The target is a bacterial protein containing a LysR-type helix-turn-helix domain. The site spans a helical face and a neighbouring glycine-rich loop.

Target sequence: MLTKRGVAVIGEREARLLDAVDRVRSIKDAAAEAGISYRTAWSAIQQMEQALGRPMVVSRAGGPGGGATTLTDECRRLLASYQDLRRRLEEILAGAWDTSEATAQAGD

Starting antibody Fv: VH: DVQLQESGPSLVKPSQTLSLTCSVTGDSITIAFWSWIRKFPGNRLEYMGYVDDDGDTTYNPSLKSRISITRDTSKNQYYLDLNSVTTEDTATYYCANKPEEYWGQGTLVTVSA VL: DIVLTQSPATLSVTPGNSVSLSCRASQSIGNNLHWYQQKSHESPRLLIKFASTLMSGIPSRFSGSGSGTDFTLSINSVETEDFGMYFCQQGLTDLVTFGGGTKLEIK

Here is the predicted structure of the unmutated complex.
């Protein structure tokens, strides 16, 4: 069973890929930025769509120079949720580190 | 439903160009990318190349000097041309997409004098 | 080139028993390994994508596992319609390669 927050579906690699697609409006160019083949990037997006049961990108056929790809509103919300969750986890880990260090220094 | 159908000659003479057509229904060939794959006698599969949504092609380096993949978006068809064939090019040729989730039925092409 | 080595070449099994098919990559490919079934006179059929994701319409007795270089396709309780050829494929880079196949046949 997959969660609605996207944590089970989206990890750091997926989030970076989706962010790149949003900036460059092309899965192919986003793949190049990520150092992976277009096939791999495209298949990863399809796998995420299958897991969620919802579209994550909209691709439009273009004339000379190719089409454009944009994220769906749902995908943008999921990406934002992932980024917020990661930020909160970093805060928790920073707090846990400080607490652990403080406890060790107290020597109890 | 996406359906792919290969068509073309079943017999080609050595040194000629092997030309095949993939007719696609149920989806547009301007989205994602579209591949040619062949299966030799003895069950060896070889990926030949693809044309992407921009019309750019990527080819297997072993075929790069001989292969051309093109498309006609108005007919929703894409094509394979393989130049200067030999008997070693005898194989079953498949078109496929998304990538390789949907396959055509395959067409056997024999290269023989 | 990324070489995929499948073993065994032939696997004989009585229906009802379970089997595992191996695919090894010559270098790490992460989870970029896909499994196909091909029966006589049919086109290949995608079973599993990205090592472990079962495609829609594929029976749940099929499963995949592994990452990096070692991958396994498992079939629990083989049925008569499962006999045929199985191929692994990788597409990490634009040079896509296939394994040599495993023939699953009735004992």
């Amino acid at each position: 069973m997959l969660t609605k927050r996207g944590v089970a579906v989206i990890g750091e690699r997926e989030a970076r890929l989706l962010d790149a697609v949003d900036r460059v409006r092309s899965i192919k160019d986003a793949a190049a930025e990520a150092g992976i083949s277009y096939r791999t990037a495209w298949s990863a997006i399809q796998q995420m769509e299958q897991a969620l049961g919802r579209p994550m990108v909209v691709s439009r056929a273009g004339g000379p120079g190719g089409g454009a790809t944009t994220l769906t509103d749902e995908c943008r919300r999921l990406l934002a949720s992932y980024q917020d969750l990661r930020r909160r986890l970093e805060e928790i880990l920073a707090g846990a580190w400080d607490t652990s260090e403080a406890t060790a220094q107290a020597g109890d | 439903d996406v359906q792919l159908q290969e068509s073309g000659p079943s017999l080609v003479k050595p040194s000629q160009t092997l030309s095949l057509t993939c007719s696609v229904t149920g989806d547009s060939i301007t989205i994602a990318f579209w591949s040619w794959i062949r299966k030799f006698p003895g069950n060896r599969l070889e990926y030949m190349g693809y044309v992407d949504d921009d019309g750019d092609t990527t080819y297997n380096p072993s075929l790069k000097s001989r292969i051309s993949i093109t498309r006609d978006t108005s007919k929703n068809q894409y094509y394979l041309d393989l130049n200067s064939v030999t008997t070693e090019d005898t194989a079953t040729y498949y078109c496929a997409n998304k990538p390789e989730e949907y396959w055509g039925q395959g067409t056997l092409v024999t290269v023989s004098a | 080139d990324i070489v995929l080595t499948q073993s065994p070449a032939t696997l004989s099994v009585t229906p009802g028993n379970s089997v595992s098919l191996s695919c090894r990559a010559s270098q790490s490919i992460g989870n970029n390994l896909h499994w196909y079934q091909q029966k006589s006179h049919e086109s290949p059929r995608l079973l599993i994508k990205f090592a472990s994701t079962l495609m829609s319409g594929i029976p749940s007795r099929f499963s995949g596992s592994g990452s990096g270089t070692d991958f396994t396709l498992s079939i629990n309780s083989v049925e008569t319609e499962d006999f045929g050829m199985y191929f692994c494929q990788q597409g990490l880079t634009d040079l896509v390669t296939f394994g040599g196949g495993t023939k699953l046949e009735i004992k």

Numbering is sequential along each chain. Antibody residues carry VH or VL, and unlabelled residues belong to the target. Every structure and every effect on binding here is a computational prediction, with nothing measured.

## Step 1: VH D56E, VH K98Y, VL L92D

The starting design is our template, the best design so far. Its VH Asp56 forms a salt bridge with Lys28, VH Lys98 rests against Trp42, and the VL Leu92 backbone hydrogen-bonds to Ser37 and Thr40.

With these three replacements, affinity will probably fall sharply. The variant has no reliable pose, so no single cause can be identified. The template stays.

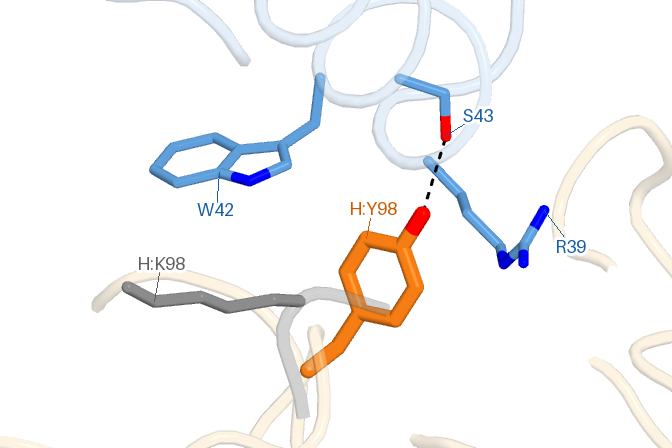
VH K98Y beside Arg39, Trp42 and Ser43, with the old side chain gray, the new one orange and target residues blue. These views use one predicted model apiece and draw its polar contacts as dashes; a bond that most other predictions lack is treated as absent in the text.

## Step 2: VH F33R

VH Phe33, in CDR-H1, lies against Tyr38, Arg39 and Trp42. Introduce F33R and you get a large predicted decline in binding, with no dependable pose. Arginine likely sacrifices aromatic packing while bringing a positive charge close to Arg39.

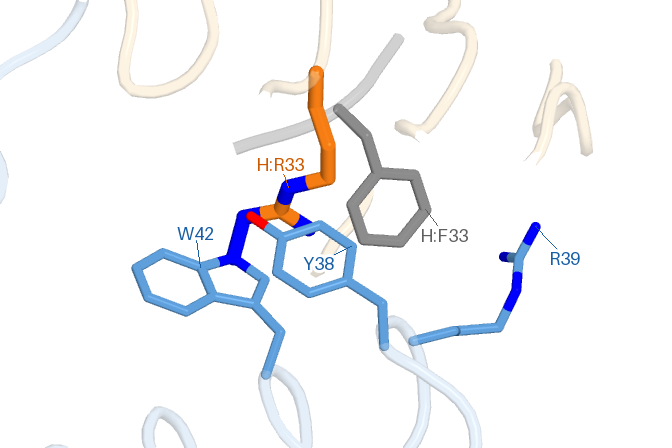
VH F33R with Tyr38, Arg39 and Trp42.

## Step 3: VH D54E, VH D56Y

In CDR-H2, VH Asp54 grazes Lys28 and Gly67, while VH Asp56 pairs with Lys28. For this variant, we'd expect binding to be far weaker than the template's. Its placement is uncertain, but losing the salt bridge and enlarging both side chains could each contribute.

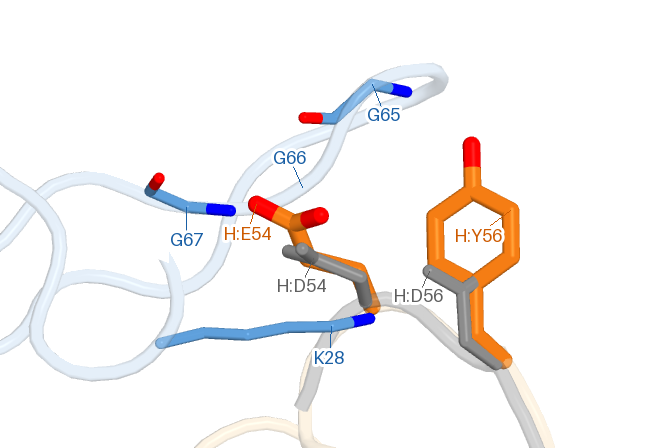
VH D54E and D56Y overlaid on the template's pose, near Lys28 and Gly65 to Gly67.

## Step 4: VH A32M, VL S56Y

VH Ala32 sits against Trp42, whereas VL Ser56 has no lasting target contact. In a word, the prediction is worse, and by a wide margin. No trustworthy pose emerges. Methionine may crowd Trp42, though its effect cannot be separated from the tyrosine's.

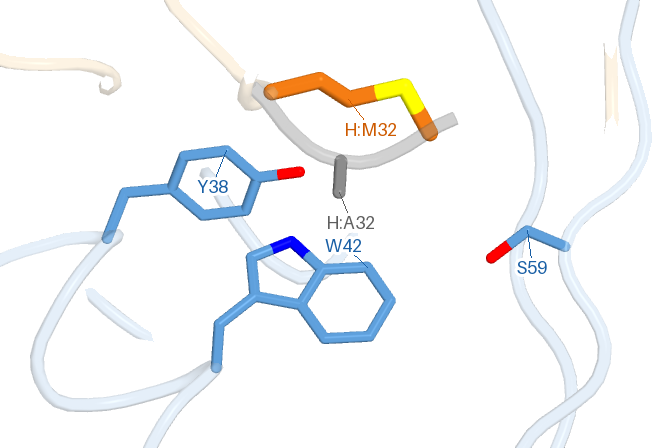
VH A32M with Tyr38, Trp42 and Ser59.

## Step 5: VH F33Y, VH D53Y

Both original residues meet Tyr38, VH Phe33 through packing and VH Asp53 through a hydrogen bond. Relative to the template, predicted binding deteriorates greatly, and the variant cannot be placed with confidence. The space around Tyr38 may not accommodate the combined bulk.

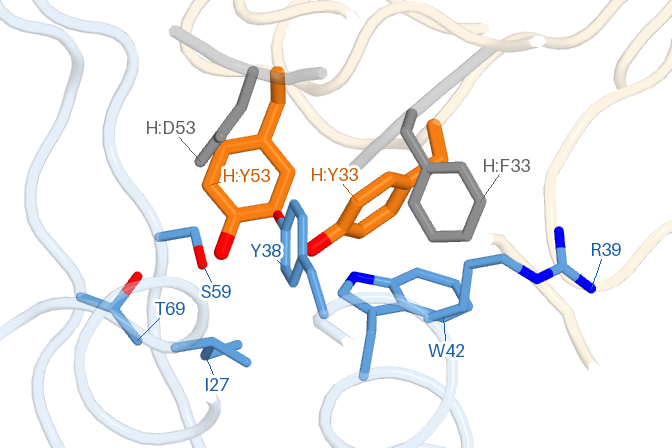
VH F33Y and D53Y overlaid on the template's pose, with target residues including Tyr38, Arg39 and Trp42.

## Step 6: VH E100L, VL T53Y

VH Glu100, in CDR-H3, forms a salt bridge with Arg39, and VL Thr53, in CDR-L2, hydrogen-bonds to Gln47. With both replaced, affinity will probably drop steeply. There is no reliable pose to inspect, but giving up these polar interactions is a plausible cause.

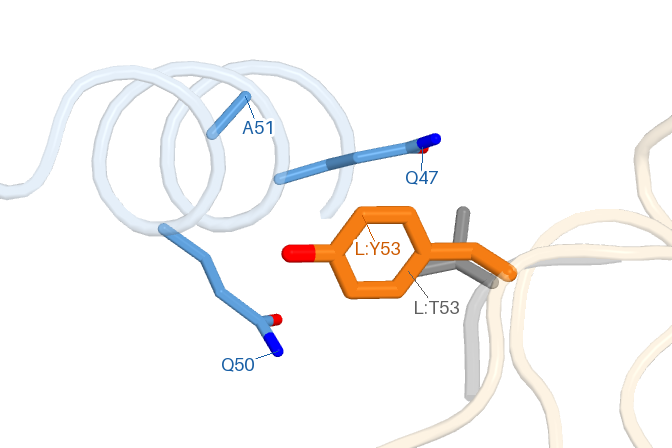
VL T53Y overlaid on the template's pose, near Gln47, Gln50 and Ala51.

## Step 7: VH E100S

Here only VH Glu100, the partner of Arg39, changes. Introduce E100S and you get much poorer predicted binding, again without a settled pose. Serine is polar but short and uncharged. Like leucine, it cannot form the salt bridge, which suggests that the negative charge matters here.

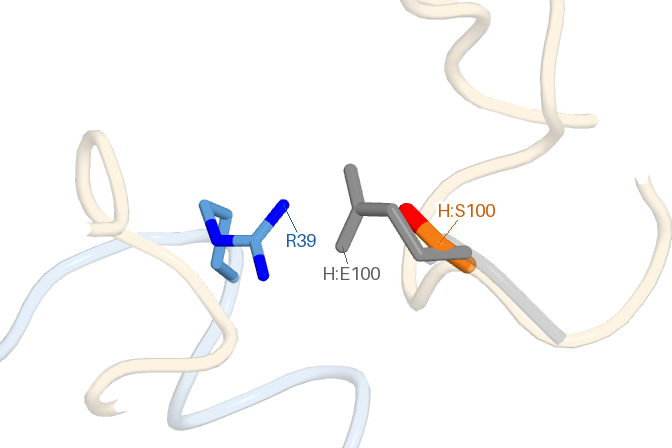
VH E100S overlaid on the template's pose, beside Arg39.

## Step 8: VH D52V, VH K98D, VL N31S

VH Asp52 pairs with Lys28 and touches Tyr38, VH Lys98 lies on Trp42, and VL Asn31 has no stable contact. For this variant, we'd expect stronger binding than the template's, and all three replacements carry forward.

The pose shifts. VH Val52 keeps the Tyr38 packing without the salt bridge, VH Asp98 only brushes Trp42, and VL Ser31 grazes Gln47. VL Phe50 trades Ser43 for Gln46 and Gln50, and VL Asp94 gains a hydrogen bond to Ser37. VH Ala32 leaves Trp42, and VH Asp53 loses its bond to Tyr38. Valine may suit the aromatic neighbour, and reversing the lysine's charge may suit a site containing Arg39, but neither effect is isolated.

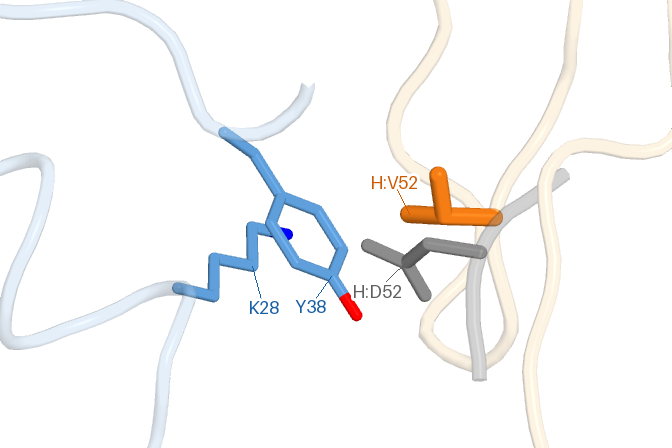
VH D52V with Lys28 and Tyr38.

## Step 9: VH A32N

In the new template, VH Ala32 has no persistent target contact. In a word, the prediction for A32N is better, and it joins the template.

VH Asn32 touches Tyr38 and Trp42 only lightly. Nearby, VH Ser28 now meets Ala61, and VH Thr30 rests on Gly62 and hydrogen-bonds to its backbone, while VH Tyr50 leaves Arg39. The benefit may be indirect, with CDR-H1 settling against the glycine-rich loop.

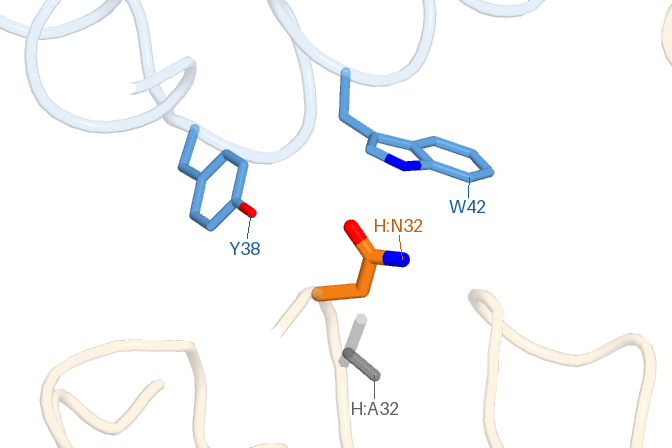
VH A32N with Tyr38 and Trp42.

## Step 10: VH W34R, VH P99Q

VH Trp34 makes no sustained target contact, while VH Pro99 lies against Arg39 and Trp42. Relative to the template, predicted binding improves, so both replacements are kept.

VH Gln99 hydrogen-bonds to Gln46, and VH Arg34 stays off the target. VH Asn32 gains a hydrogen bond to Ser59, and VH Tyr50 meets Tyr38 and Arg39. Meanwhile VH Ser28 loosens from Ala61, and VH Asp53 from Tyr38. Glutamine offers an amide that proline lacks, which may explain the gain, although arginine could help by reshaping CDR-H1.

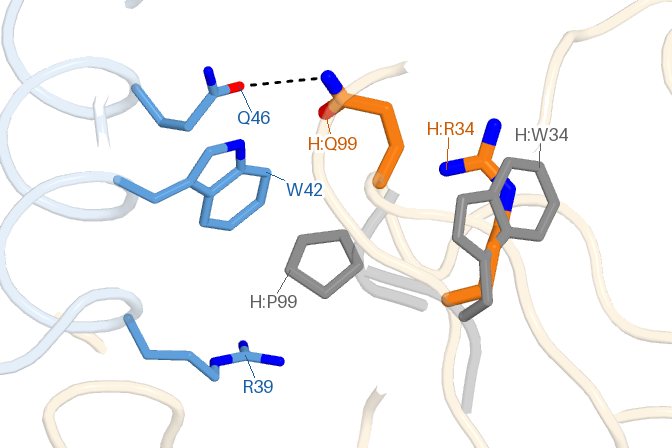
VH P99Q and W34R with Arg39, Trp42 and Gln46.

## Step 11: VL K49R, VL F50I, VL L92I

Framework residue VL Lys49 grazes Gln50, VL Phe50 covers Gln46, Gln47 and Gln50, and the VL Leu92 backbone bonds to Thr40. With these replacements, affinity will probably stay about the same, so they are not adopted.

VL Arg49 remains peripheral, VL Ile50 covers the same glutamines, and VL Ile92 keeps the backbone bond. New hydrogen bonds to Gln50 and Ser43 bring no evident benefit. These positions seem to tolerate similar chemistry.

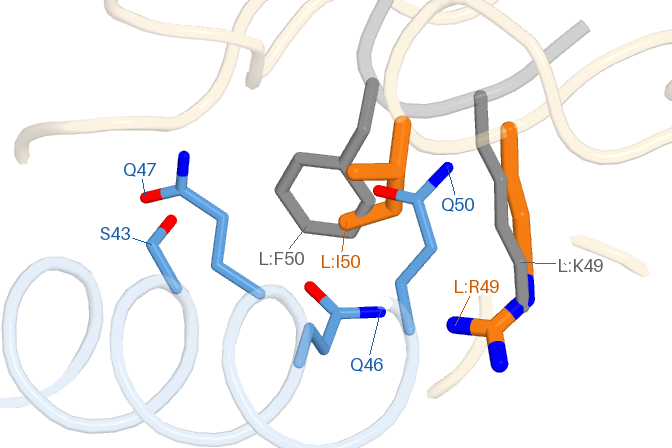
VL F50I and K49R with Ser43, Gln46, Gln47 and Gln50.

## Step 12: VH S35P, VH D98S, VL S31A

The original contacts are all light: VH Ser35 with Arg39, VH Asp98 with Trp42, and VL Ser31 with Gln47. Introduce these replacements and you get a predicted decline in binding, so the template stands.

Neither new VH residue holds a contact, while VL Ala31 still brushes Gln47. New contacts form with Tyr38, Gly63 and Gly66, but the hydrogen bonds from VH Asn32 to Ser59, VH Asp53 to Gly67 and VH Gln99 to Gln46 disappear. Proline may distort the supporting backbone, though it is not tested alone.

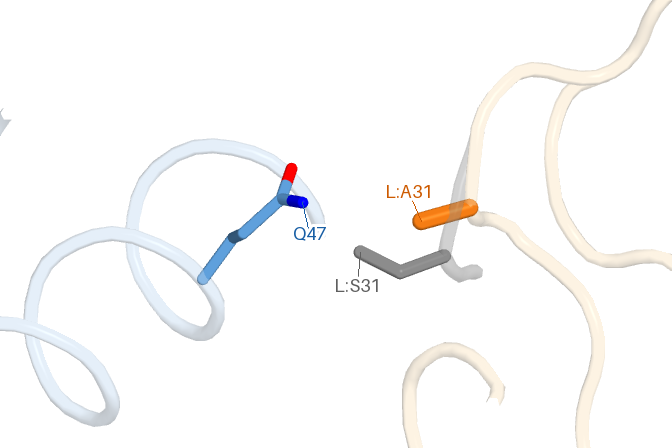
VL S31A beside Gln47.

## Step 13: VH S28G

VH Ser28, in CDR-H1, only skims Ala61. For S28G, we'd expect binding to be much weaker than the template's.

The glycine holds no contact, the pose shifts, and VH Thr30 loses its grip on Gly62 and Gly66. Added backbone flexibility may unsettle CDR-H1, illustrating how a residue with little contact can support neighbours that have more.

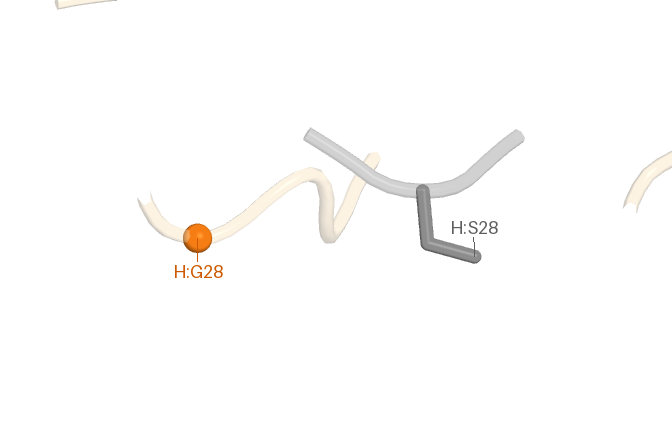
VH S28G, with the template overlaid on the variant's pose.

## Step 14: VL T93Q

VL Thr93, in CDR-L3, lightly touches Arg39 and Thr40. In a word, the prediction for T93Q is neutral, and the template is unchanged. Glutamine makes the same glancing contacts, so its extra reach apparently finds no useful partner.

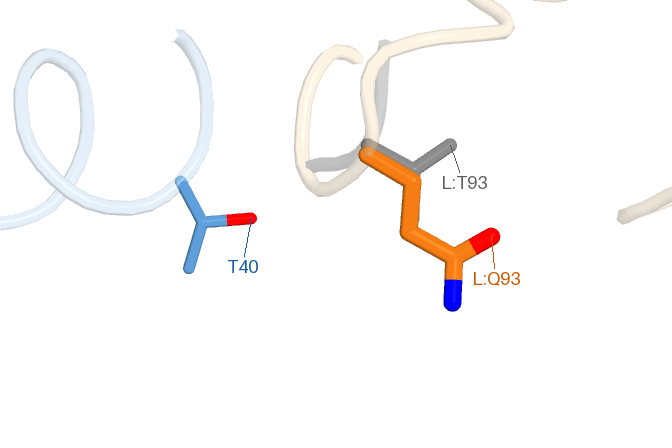
VL T93Q beside Thr40.

## Step 15: VH D53S, VL L92D

VH Asp53 now rests on Gly66 and hydrogen-bonds to the Gly67 backbone, while the VL Leu92 backbone bonds to Thr40. Relative to the template, predicted binding deteriorates, and neither replacement is kept.

VH Ser53 merely brushes Pro64 to Gly66, and VL Asp92 only grazes Thr40. VL Asp94 gains packing against Ser37, but VH Asn32 loses its bond to Ser59. The missing hydrogen bonds likely account for the decline, and either replacement could be responsible.

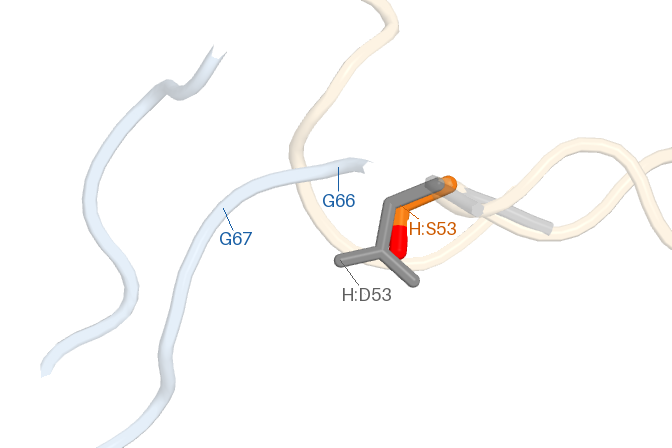
VH D53S with Gly66 and Gly67.

## What the target wants

The best design is the template from step 10, carrying VH A32N, W34R, D52V, K98D and P99Q, plus VL N31S. It is predicted to bind far better than the start, with moderate confidence in its interface.

Final sequence: VH: DVQLQESGPSLVKPSQTLSLTCSVTGDSITINFRSWIRKFPGNRLEYMGYVVDDGDTTYNPSLKSRISITRDTSKNQYYLDLNSVTTEDTATYYCANDQEEYWGQGTLVTVSA VL: DIVLTQSPATLSVTPGNSVSLSCRASQSIGSNLHWYQQKSHESPRLLIKFASTLMSGIPSRFSGSGSGTDFTLSINSVETEDFGMYFCQQGLTDLVTFGGGTKLEIK

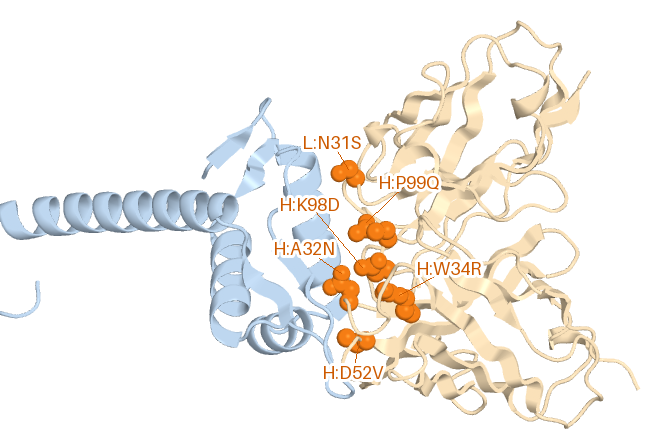
The final complex, with the target pale blue, the antibody pale orange and the replaced side chains as orange spheres.

The predictions favor a hydrophobic centre, with VH Phe33 against Tyr38, Arg39 and Trp42, supported by VH Tyr50, VH Val52 and VL Val96. Acidic side chains meet the target's positive charges: VH Glu100 at Arg39, and VH Asp54 and VH Asp56 at Lys28.

Around this centre, they favor hydrogen-bonding side chains: VH Thr30 and VH Asp53 along the glycine-rich loop's backbone, VH Asn32 at Ser59, VH Gln99 at Gln46 and VL Asp94 at Ser37. VL positions 50 and 92 suit hydrophobic residues, with isoleucine tolerated at both.

The clearest things to avoid are arginine at VH 33, loss of the acid at VH 100 and glycine at VH 28. Added bulk around Tyr38 and Trp42, proline at VH 35 and aspartate at VL 92 also look unfavorable, though that evidence comes only from combined replacements.